# Fitting a minibinder to a DUF4234 protein from Deefgea

A phenylalanine near the end of a helix is the landmark of this site on the target, a DUF4234 domain-containing protein from Deefgea. Aromatic, aliphatic and positively charged side chains of a 94-residue minibinder gather around its ring. Every structure and binding outcome described here comes from computer prediction, and none has been measured.

Target sequence: MDRKEIITLMKSQSTWRLYFFSMFSLGIYTAYYIQQQSQKLAQIPNMPPISSNFINSTIAAYGLGAAFTVASFFVPPEHTINLTSTAFALISNVMALLWAFQMRQRLNTRLELSPKYADWFHGGWTFLFTALYINYKINQLHADQDLGIAS

Starting binder sequence: MIEELRKIYKELEKEVEKRKGKMSEIQKYFAERLLQKLKNTIDQLEKLVKLAEKEKGKPNGKPLIIIIHAFLPHILKQIFHLIFFLIIIEKINN

A model of the two together, with the target as the first chain:
């Protein structure tokens, strides 16, 4: 699989769509995106896969966080359900951060990206925006190959 | 950062109060619960930021920064839901 085929495979959607669907779905759409992009990654020859246990745990954390957030509207504010919903929301945000760095490492290595050419996945942006940055950068690489900028 | 979040909270509290006269009892309940959740999350984040300042340069400081960062998407989601709720309620009630 060459660079163009990998970038085309990983291309998914507008980063704005990912953002707004995540907000409306209480974060569940982010879990869906993580699962889909990890499944695509597994189709690439000689690519280290992201652990199925990690992906399933991420989905569970997002799902439980959403479920407890909904449940929290049916109990008093001091109920332990409110703390539980916050805890799972924080856990899922940390897991998305870890996922984003795993994607960064794999794509930078497989596509031989480097800061020298300004086409690599930046660590600071990965830390700040996690899945949103991963999607944004894949879109950028896809657009760049369509324009022939990578001469 | 905490000061800006509290300013946003105060603006949202003000916007809820302006619209309470047209809200049903169920709508008032959800508005107050959303405000309360946002305030509580900001209060929790403030405590963690103060603890991180105290633990600066210690081994516990690095995990605290990660936890503080994890709060930001959660708070932004709460703000988004409250703004969206107010927009929907105004459209329904007007």
């Amino acid at each position: 699989m060459d660079r163009k085929e990998i970038i085309t495979l990983m291309k998914s959607q507008s980063t704005w769509r990912l953002y707004f669907f995540s907000m409306f779905s209480l974060g569940i759409y982010t879990a869906y995106y993580i699962q889909q992009q990890s499944q695509k990654l597994a189709q690439i020859p000689n690519m280290p896969p992201i652990s199925s246990n990690f992906i399933n745990s991420t989905i569970a954390a997002y799902g439980l966080g959403a479920a407890f957030t909904v449940a929290s509207f049916f109990v008093p504010p001091e109920h332990t359900i409110n703390l539980t919903s916050t805890a799972f929301a924080l856990i899922s945000n940390v897991m998305a951060l870890l996922w984003a760095f795993q994607m960064r490492q794999r794509l930078n290595t497989r596509l031989e990206l480097s800061p020298k050419y300004a086409d690599w996945f930046h660590g600071g942006w990965t830390f700040l925006f996690t899945a949103l940055y991963i999607n944004y950068k894949i879109n950028q690489l896809h657009a760049d190959q369509d324009l022939g900028i990578a001469s | 950062m905490i000061e800006e979040l509290r300013k946003i909270y105060k603006e949202l509290e003000k916007e809820v109060e302006k619209r309470k006269g047209k809200m049903s009892e169920i709508q008032k309940y959800f508005a107050e619960r959303l405000l309360q959740k946002l305030k509580n999350t900001i209060d929790q984040l403030e405590k963690l930021v103060k603890l991180a300042e105290k633990e600066k340069g210690k081994p516990n400081g690095k995990p605290l920064i990660i936890i503080i960062h994890a709060f930001l998407p959660h708070i932004l989601k709460q703000i988004f839901h409250l703004i969206f709720f107010l927009i929907i309620i105004e459209k329904i009630n007007n």

That ring belongs to target Phe73, and it faces binder helix 2. Binder Phe30, Arg33, Leu34 and Lys37 lie against it, while Tyr29 hydrogen bonds to its backbone. Binder helix 3 covers the rest of the site, running from target Phe127 and Leu128, past Ala89, Leu90 and Asn93, to a greasy patch made of Phe20, Met23, Phe24 and Leu26.

Each trial makes one or two swaps in the parent, meaning the best binder so far, and is judged against it.

## Trial 1: Methionine in place of Phe71, leucine in place of His74

This pair of helix 3 swaps is predicted to be severely damaging. In the parent, Phe71 rests on target Leu90 and His74 on target Ala89. The variant cannot be placed reliably on the target, so there are no new contacts to inspect.

Both replacements are hydrophobic, as is the surface they would face, which suggests that shape matters here as well as greasiness. This trial alone cannot tell which swap is responsible. The starting design remains the parent.

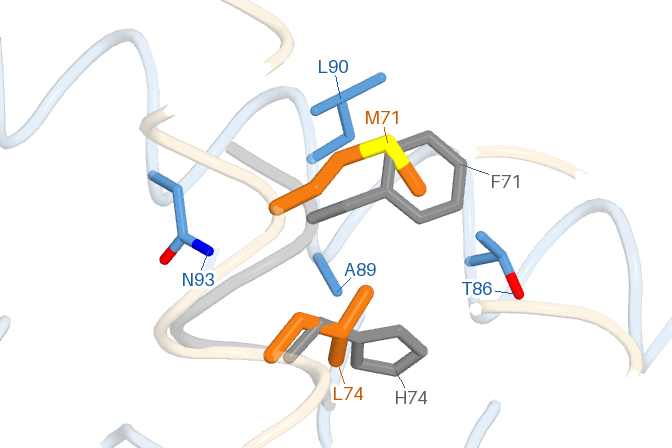
Methionine in place of Phe71 and leucine in place of His74, with old side chains in gray, new ones in orange, and target Thr86, Ala89, Leu90 and Asn93 in blue. Here and below, any dashes link polar atoms that lie close in one sampled model; the text counts only contacts that most of the models share.

## Trial 2: Methionine in place of Lys77

This swap is predicted to boost binding. Lys77, on helix 3, lies against target Met23 and Leu26, and methionine keeps the same partners.

The likely difference is chemical. Lysine offers a hydrocarbon stem but ends in a charge, which is costly to draw out of water beside nonpolar groups. Methionine has similar reach and flexibility without that cost. Met77 is carried forward.

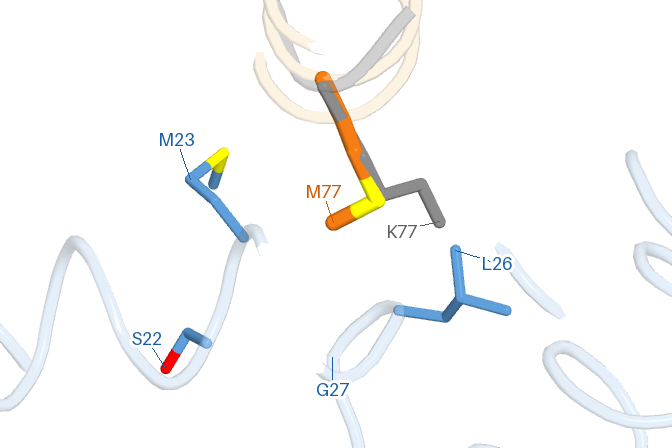
Methionine in place of Lys77, beside target Ser22, Met23, Leu26 and Gly27.

## Trial 3: Asparagine in place of Pro73

Asparagine at this helix 3 position is predicted to be tolerated, with no clear gain or loss. Binder Pro73 sits against target Asn93, whereas the asparagine only grazes Asn93 and Leu128.

Farther along the helix, binder Phe80 trades target Phe20 and Phe24 for Tyr19, binder His81 and Phe84 settle against target Met23, and binder Met77 leaves target Leu26. These gains and losses may roughly cancel. The parent keeps its proline.

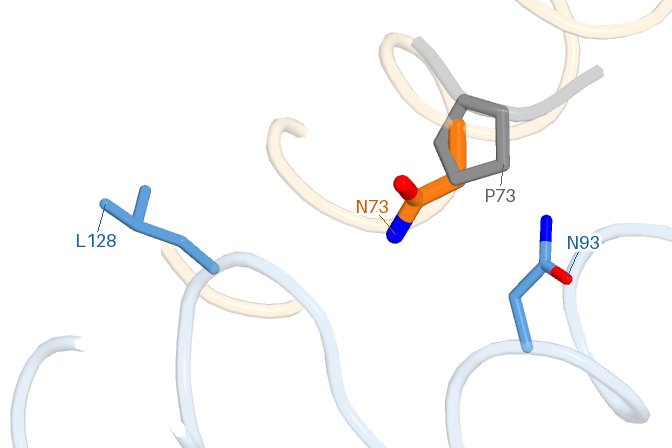
Asparagine in place of binder Pro73, near target Asn93 and Leu128.

## Trial 4: Methionine in place of Phe84

The swap is predicted to leave binding essentially unchanged. Phe84 lies late in helix 3 and meets target Phe24, as does the methionine. A flexible nonpolar chain apparently serves about as well as a ring for this contact. With nothing gained, Phe84 stays.

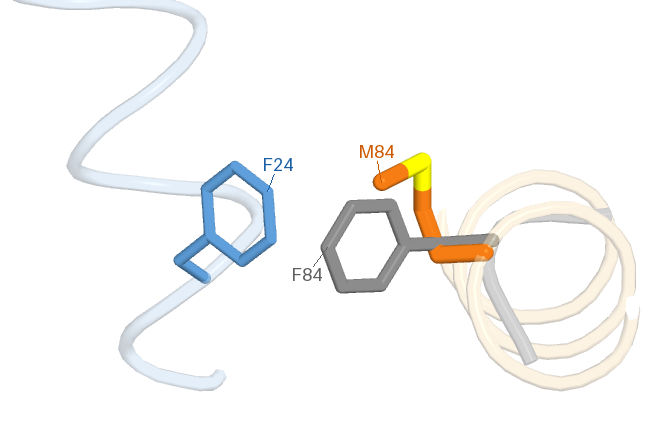
Methionine in place of Phe84, next to target Phe24.

## Trial 5: Leucine in place of His74, tryptophan in place of Phe84

Together, these swaps are predicted to be tolerated. Leucine takes over the histidine's contact with target Ala89, and tryptophan lies against target Phe24, its larger ring finding no additional partner.

Unless opposite effects are cancelling, both positions are permissive. Leu74 also appears in trial 1, so suspicion for that predicted loss shifts toward Met71. Neither swap is kept.

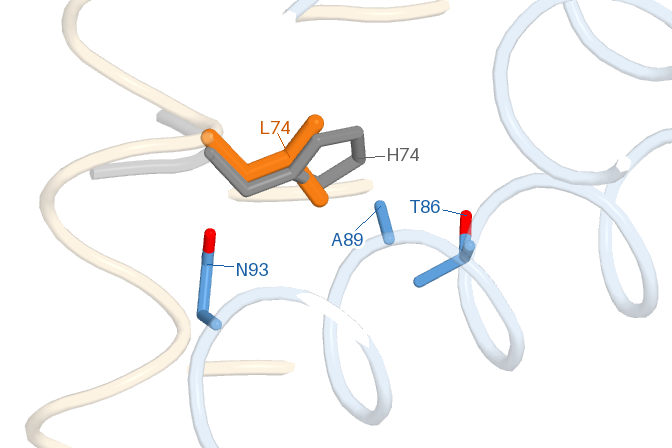
Leucine in place of His74, with target Thr86, Ala89 and Asn93.

## Trial 6: Tyrosine in place of Phe80

Tyrosine here is predicted to diminish binding. From helix 3, Phe80 reaches target Phe20, Met23 and Phe24. Tyrosine keeps Met23 but exchanges the phenylalanines for target Tyr19, while binder Phe84 picks up Met23.

A similar rearrangement carries no clear cost in trial 3, so the change of partners is an incomplete explanation. Possibly the added hydroxyl is poorly accommodated on this nonpolar patch, where it gains no hydrogen bond to the target. Phe80 is retained.

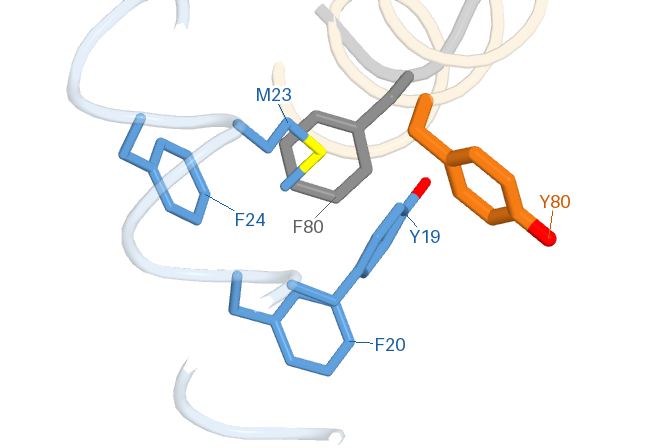
Tyrosine in place of Phe80, among target Tyr19, Phe20, Met23 and Phe24.

## Trial 7: Lysine in place of Arg33

This helix 2 swap is predicted to destabilize the complex. Arg33 hydrogen bonds to target Asn82 and to the backbone of Ser72 and Val75, while lying against target Phe73 and Pro77. Lysine preserves only the Val75 bond and the Phe73 contact.

Both residues are positive, so the loss probably reflects geometry. Arginine's flat guanidinium group can donate hydrogen bonds to widely spaced acceptors, which lysine's compact amino group cannot easily span. The parent keeps Arg33.

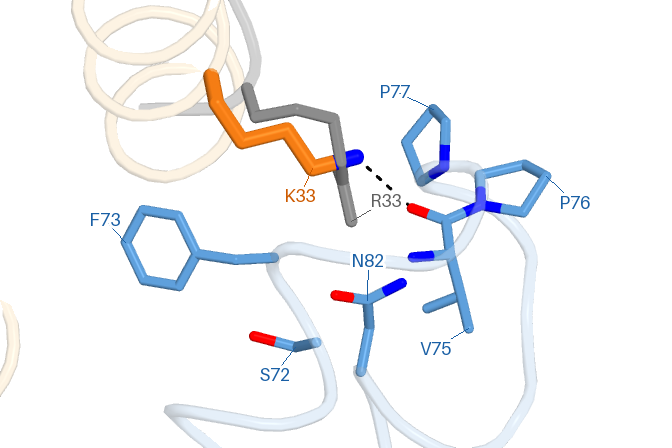
Lysine in place of Arg33, with target Ser72, Phe73, Val75, Pro77 and Asn82.

## Trial 8: Valine in place of Phe71

Valine is predicted to diminish binding drastically. The parent's ring rests on target Leu90, but the variant has no dependable bound arrangement.

This time the effect belongs to position 71 alone. Valine is much shorter than phenylalanine and, branching close to the backbone, is less comfortable in a helix. It may fail to fill the space beside Leu90, or it may support the binder's own fold less well. The swap is dropped.

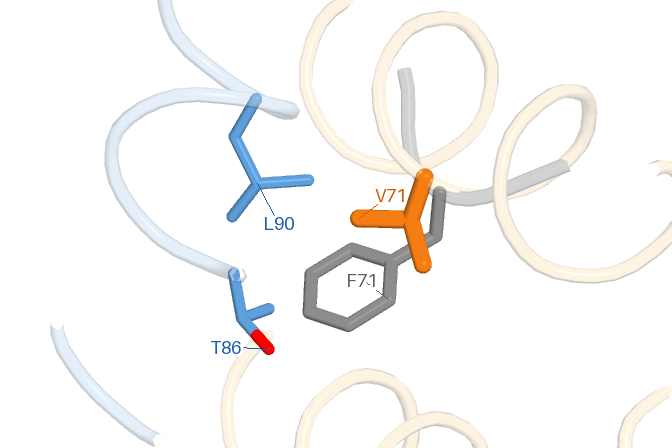
Valine in place of Phe71, near target Thr86 and Leu90.

## Trial 9: Isoleucine in place of Pro73

Isoleucine is predicted to be advantageous. Like the proline, it leans on target Asn93. Elsewhere, binder His81 gains packing against target Met23, and binder Phe84 gains target Phe20 and Met23. Binder Phe80 gives up those same residues, and Met77 loses target Leu26.

Proline lacks a backbone amide hydrogen and can bend a helix, so removing it may let helix 3 lie differently. Yet asparagine also removes it, without predicted benefit. The extra ingredient is plausibly isoleucine's nonpolar bulk, which maintains the contact that asparagine loosens. Ile73 joins the parent.

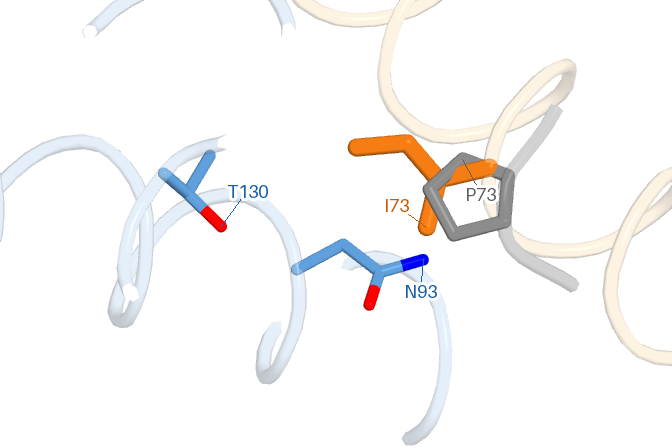
Isoleucine in place of binder Pro73, beside target Asn93 and Thr130.

## Trial 10: Aspartate in place of Asn40, glutamine in place of His81

The combination is predicted to stabilize the complex. On helix 2, Asn40 only brushes target Pro77, and aspartate has no lasting contact with the target. On helix 3, glutamine does what histidine does, touching target Met23 and hydrogen bonding to its backbone.

The gains appear at other positions. Binder His69 adds a hydrogen bond to the backbone of target Leu128, and Met77 now reaches target Tyr19 and Ser22. Helix 3 may be seated more closely, but neither swap can be credited separately. Both are carried forward.

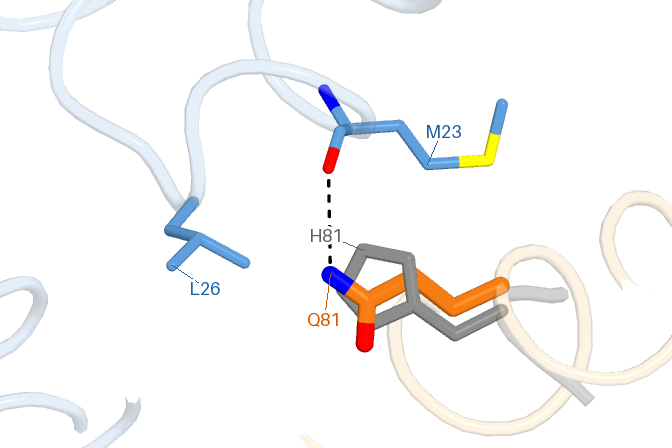
Glutamine in place of His81, with target Met23 and Leu26.

## Trial 11: Glutamate in place of Ile66, lysine in place of Gln81

These helix 3 swaps are predicted to be highly damaging. In the parent, Ile66 covers target Val94, and Gln81 holds target Met23 through packing and a backbone hydrogen bond. No trustworthy placement emerges for the variant.

Each swap would bring a charge up against a hydrophobic residue, reversing the chemistry of trial 2. That is a reasonable explanation, although either swap or both could be responsible. The parent is unchanged.

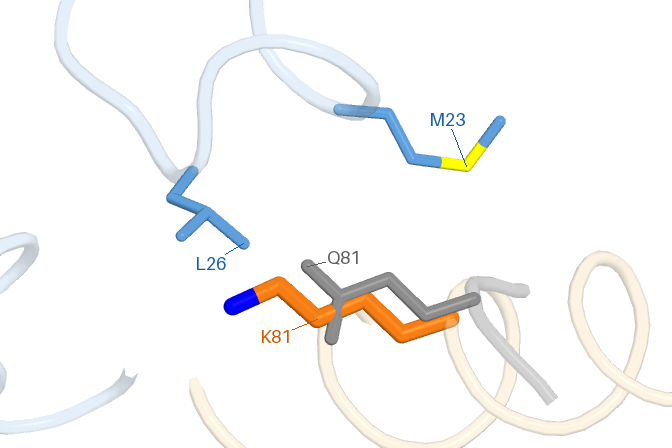
Lysine in place of Gln81, near target Met23 and Leu26.

## Trial 12: Glycine in place of Tyr29, tyrosine in place of Arg33

This helix 2 pair is predicted to destabilize the complex greatly. The parent's Tyr29 bonds to the backbone of target Phe73, and Arg33 ties together target Ser72, Val75 and Asn82. The variant's position is too uncertain for its contacts to be read.

Glycine removes a side chain and tends to loosen helices, while tyrosine cannot reproduce arginine's spread of donors. Together they probably undo this polar anchor, in unknown shares. Neither is kept.

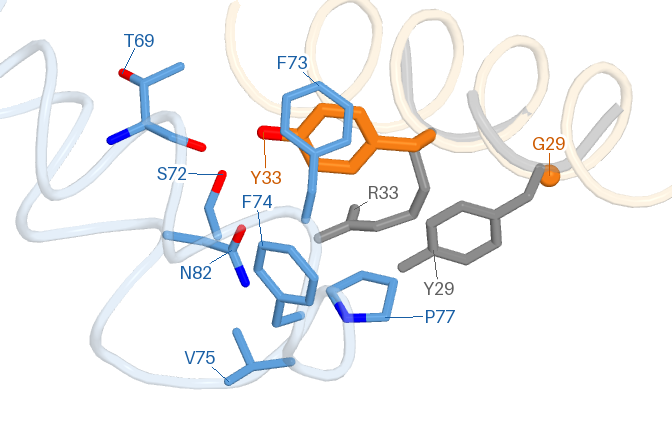
Glycine in place of Tyr29 and tyrosine in place of Arg33, laid onto the parent's pose beside target Ser72, Phe73, Val75, Pro77 and Asn82.

## Trial 13: Histidine in place of Ile73, valine in place of Phe80

Making both swaps is predicted to diminish binding. Histidine leaves the isoleucine's partner, target Asn93, to lie against Phe129 and bond to the backbone of Leu128. Valine retains Phe80's contact with target Tyr19 and adds Met23.

Meanwhile, binder His69 loses its own bond to Leu128, and Met77 slips off target Ser22. The new hydrogen bond may therefore merely replace an existing one, and valine may cover less surface than a ring despite its extra neighbour. The effects cannot be separated, and the parent stands.

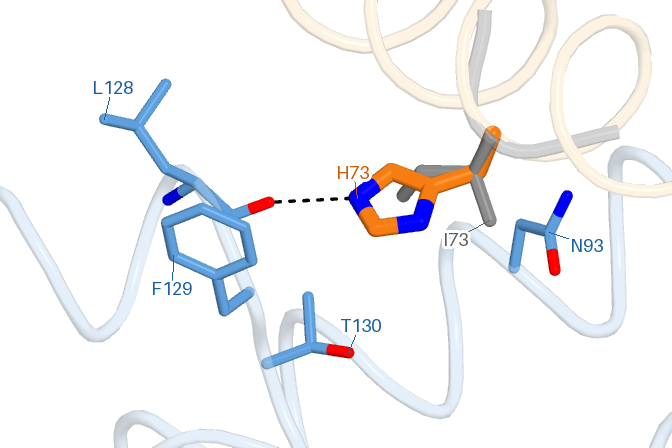
Histidine in place of binder Ile73, with target Asn93, Leu128, Phe129 and Thr130.

## Trial 14: Lysine in place of Arg33, phenylalanine in place of Met77

The two swaps are predicted to be strongly damaging. Lysine again keeps only target Phe73 and the Val75 backbone bond. Binder Lys37 also loses its bond to target Asn82, so neither position now holds that residue. Phenylalanine touches target Tyr19, Ser22 and Met23, just as methionine does.

The visible losses point toward helix 2. However, the predicted drop is larger than for lysine alone in an earlier parent, and a rigid ring at position 77 could contribute. Both swaps are discarded.

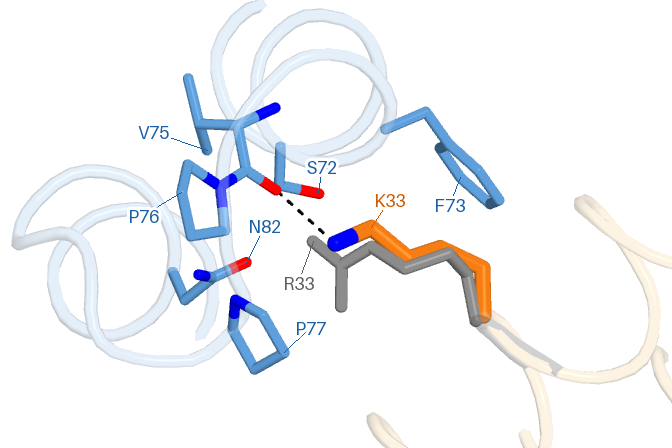
Lysine in place of Arg33, shown against target Ser72, Phe73, Val75, Pro77 and Asn82.

## Trial 15: Valine in place of Phe71

In the current parent, this swap is predicted to diminish binding sharply. Valine still touches target Leu90, as the ring does. However, binder His69 loses its bond to the backbone of target Leu128, and Met77 loses target Tyr19 and Ser22.

Touching the same neighbour is evidently not enough. Phenylalanine's bulk may help set how the whole helix lies, which would also fit trials 1 and 8. Phe71 stays.

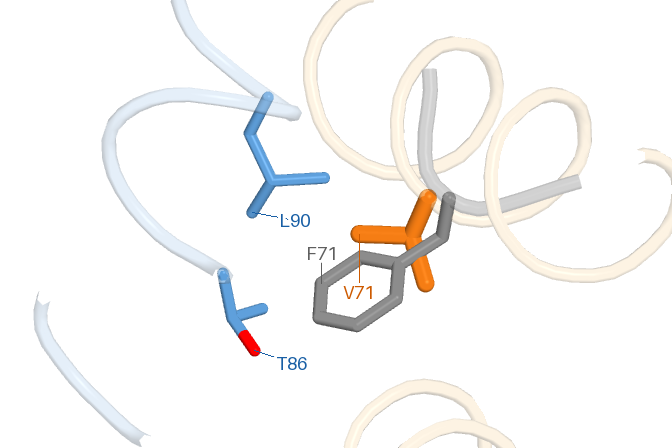
Valine in place of Phe71, alongside target Thr86 and Leu90.

## The resulting design

The best design is the one made in trial 10, carrying Asp40, Ile73, Met77 and Gln81. Together, these swaps are predicted to boost binding greatly over the start, and the interface is modelled with confidence.

Final binder sequence: MIEELRKIYKELEKEVEKRKGKMSEIQKYFAERLLQKLKDTIDQLEKLVKLAEKEKGKPNGKPLIIIIHAFLIHILMQIFQLIFFLIIIEKINN

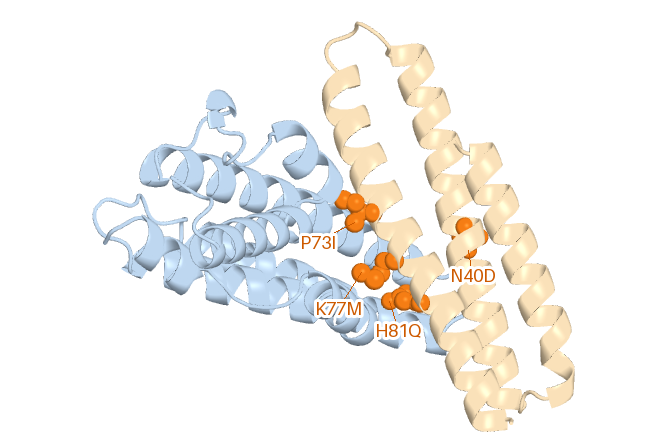
The whole final complex, with the target in pale blue, the binder in pale orange, and side chains that differ from the start as orange spheres.

## What this target wants from a binder

Around target Phe73, the predictions favor a mixture of packing and well-placed hydrogen bond donors. Binder Arg33 is central, accompanied by Tyr29, Phe30 and Lys37, and positive charge alone does not replace it.

Along helix 3, they favor phenylalanine at binder position 71 against target Leu90, isoleucine at 73 against target Asn93, and flexible, uncharged methionine at 77 beside target Met23. Phenylalanine is preferred to tyrosine at 80. On evidence from paired swaps only, position 66 is best left hydrophobic, and 81 suits a neutral donor to the target's Met23 backbone. Positions 74 and 84 appear more forgiving of nonpolar replacements.

The changes to avoid, as far as these predictions go, are shrinking Phe71, thinning the hydrogen bonds around Arg33, and setting charges against the target's hydrophobic surface.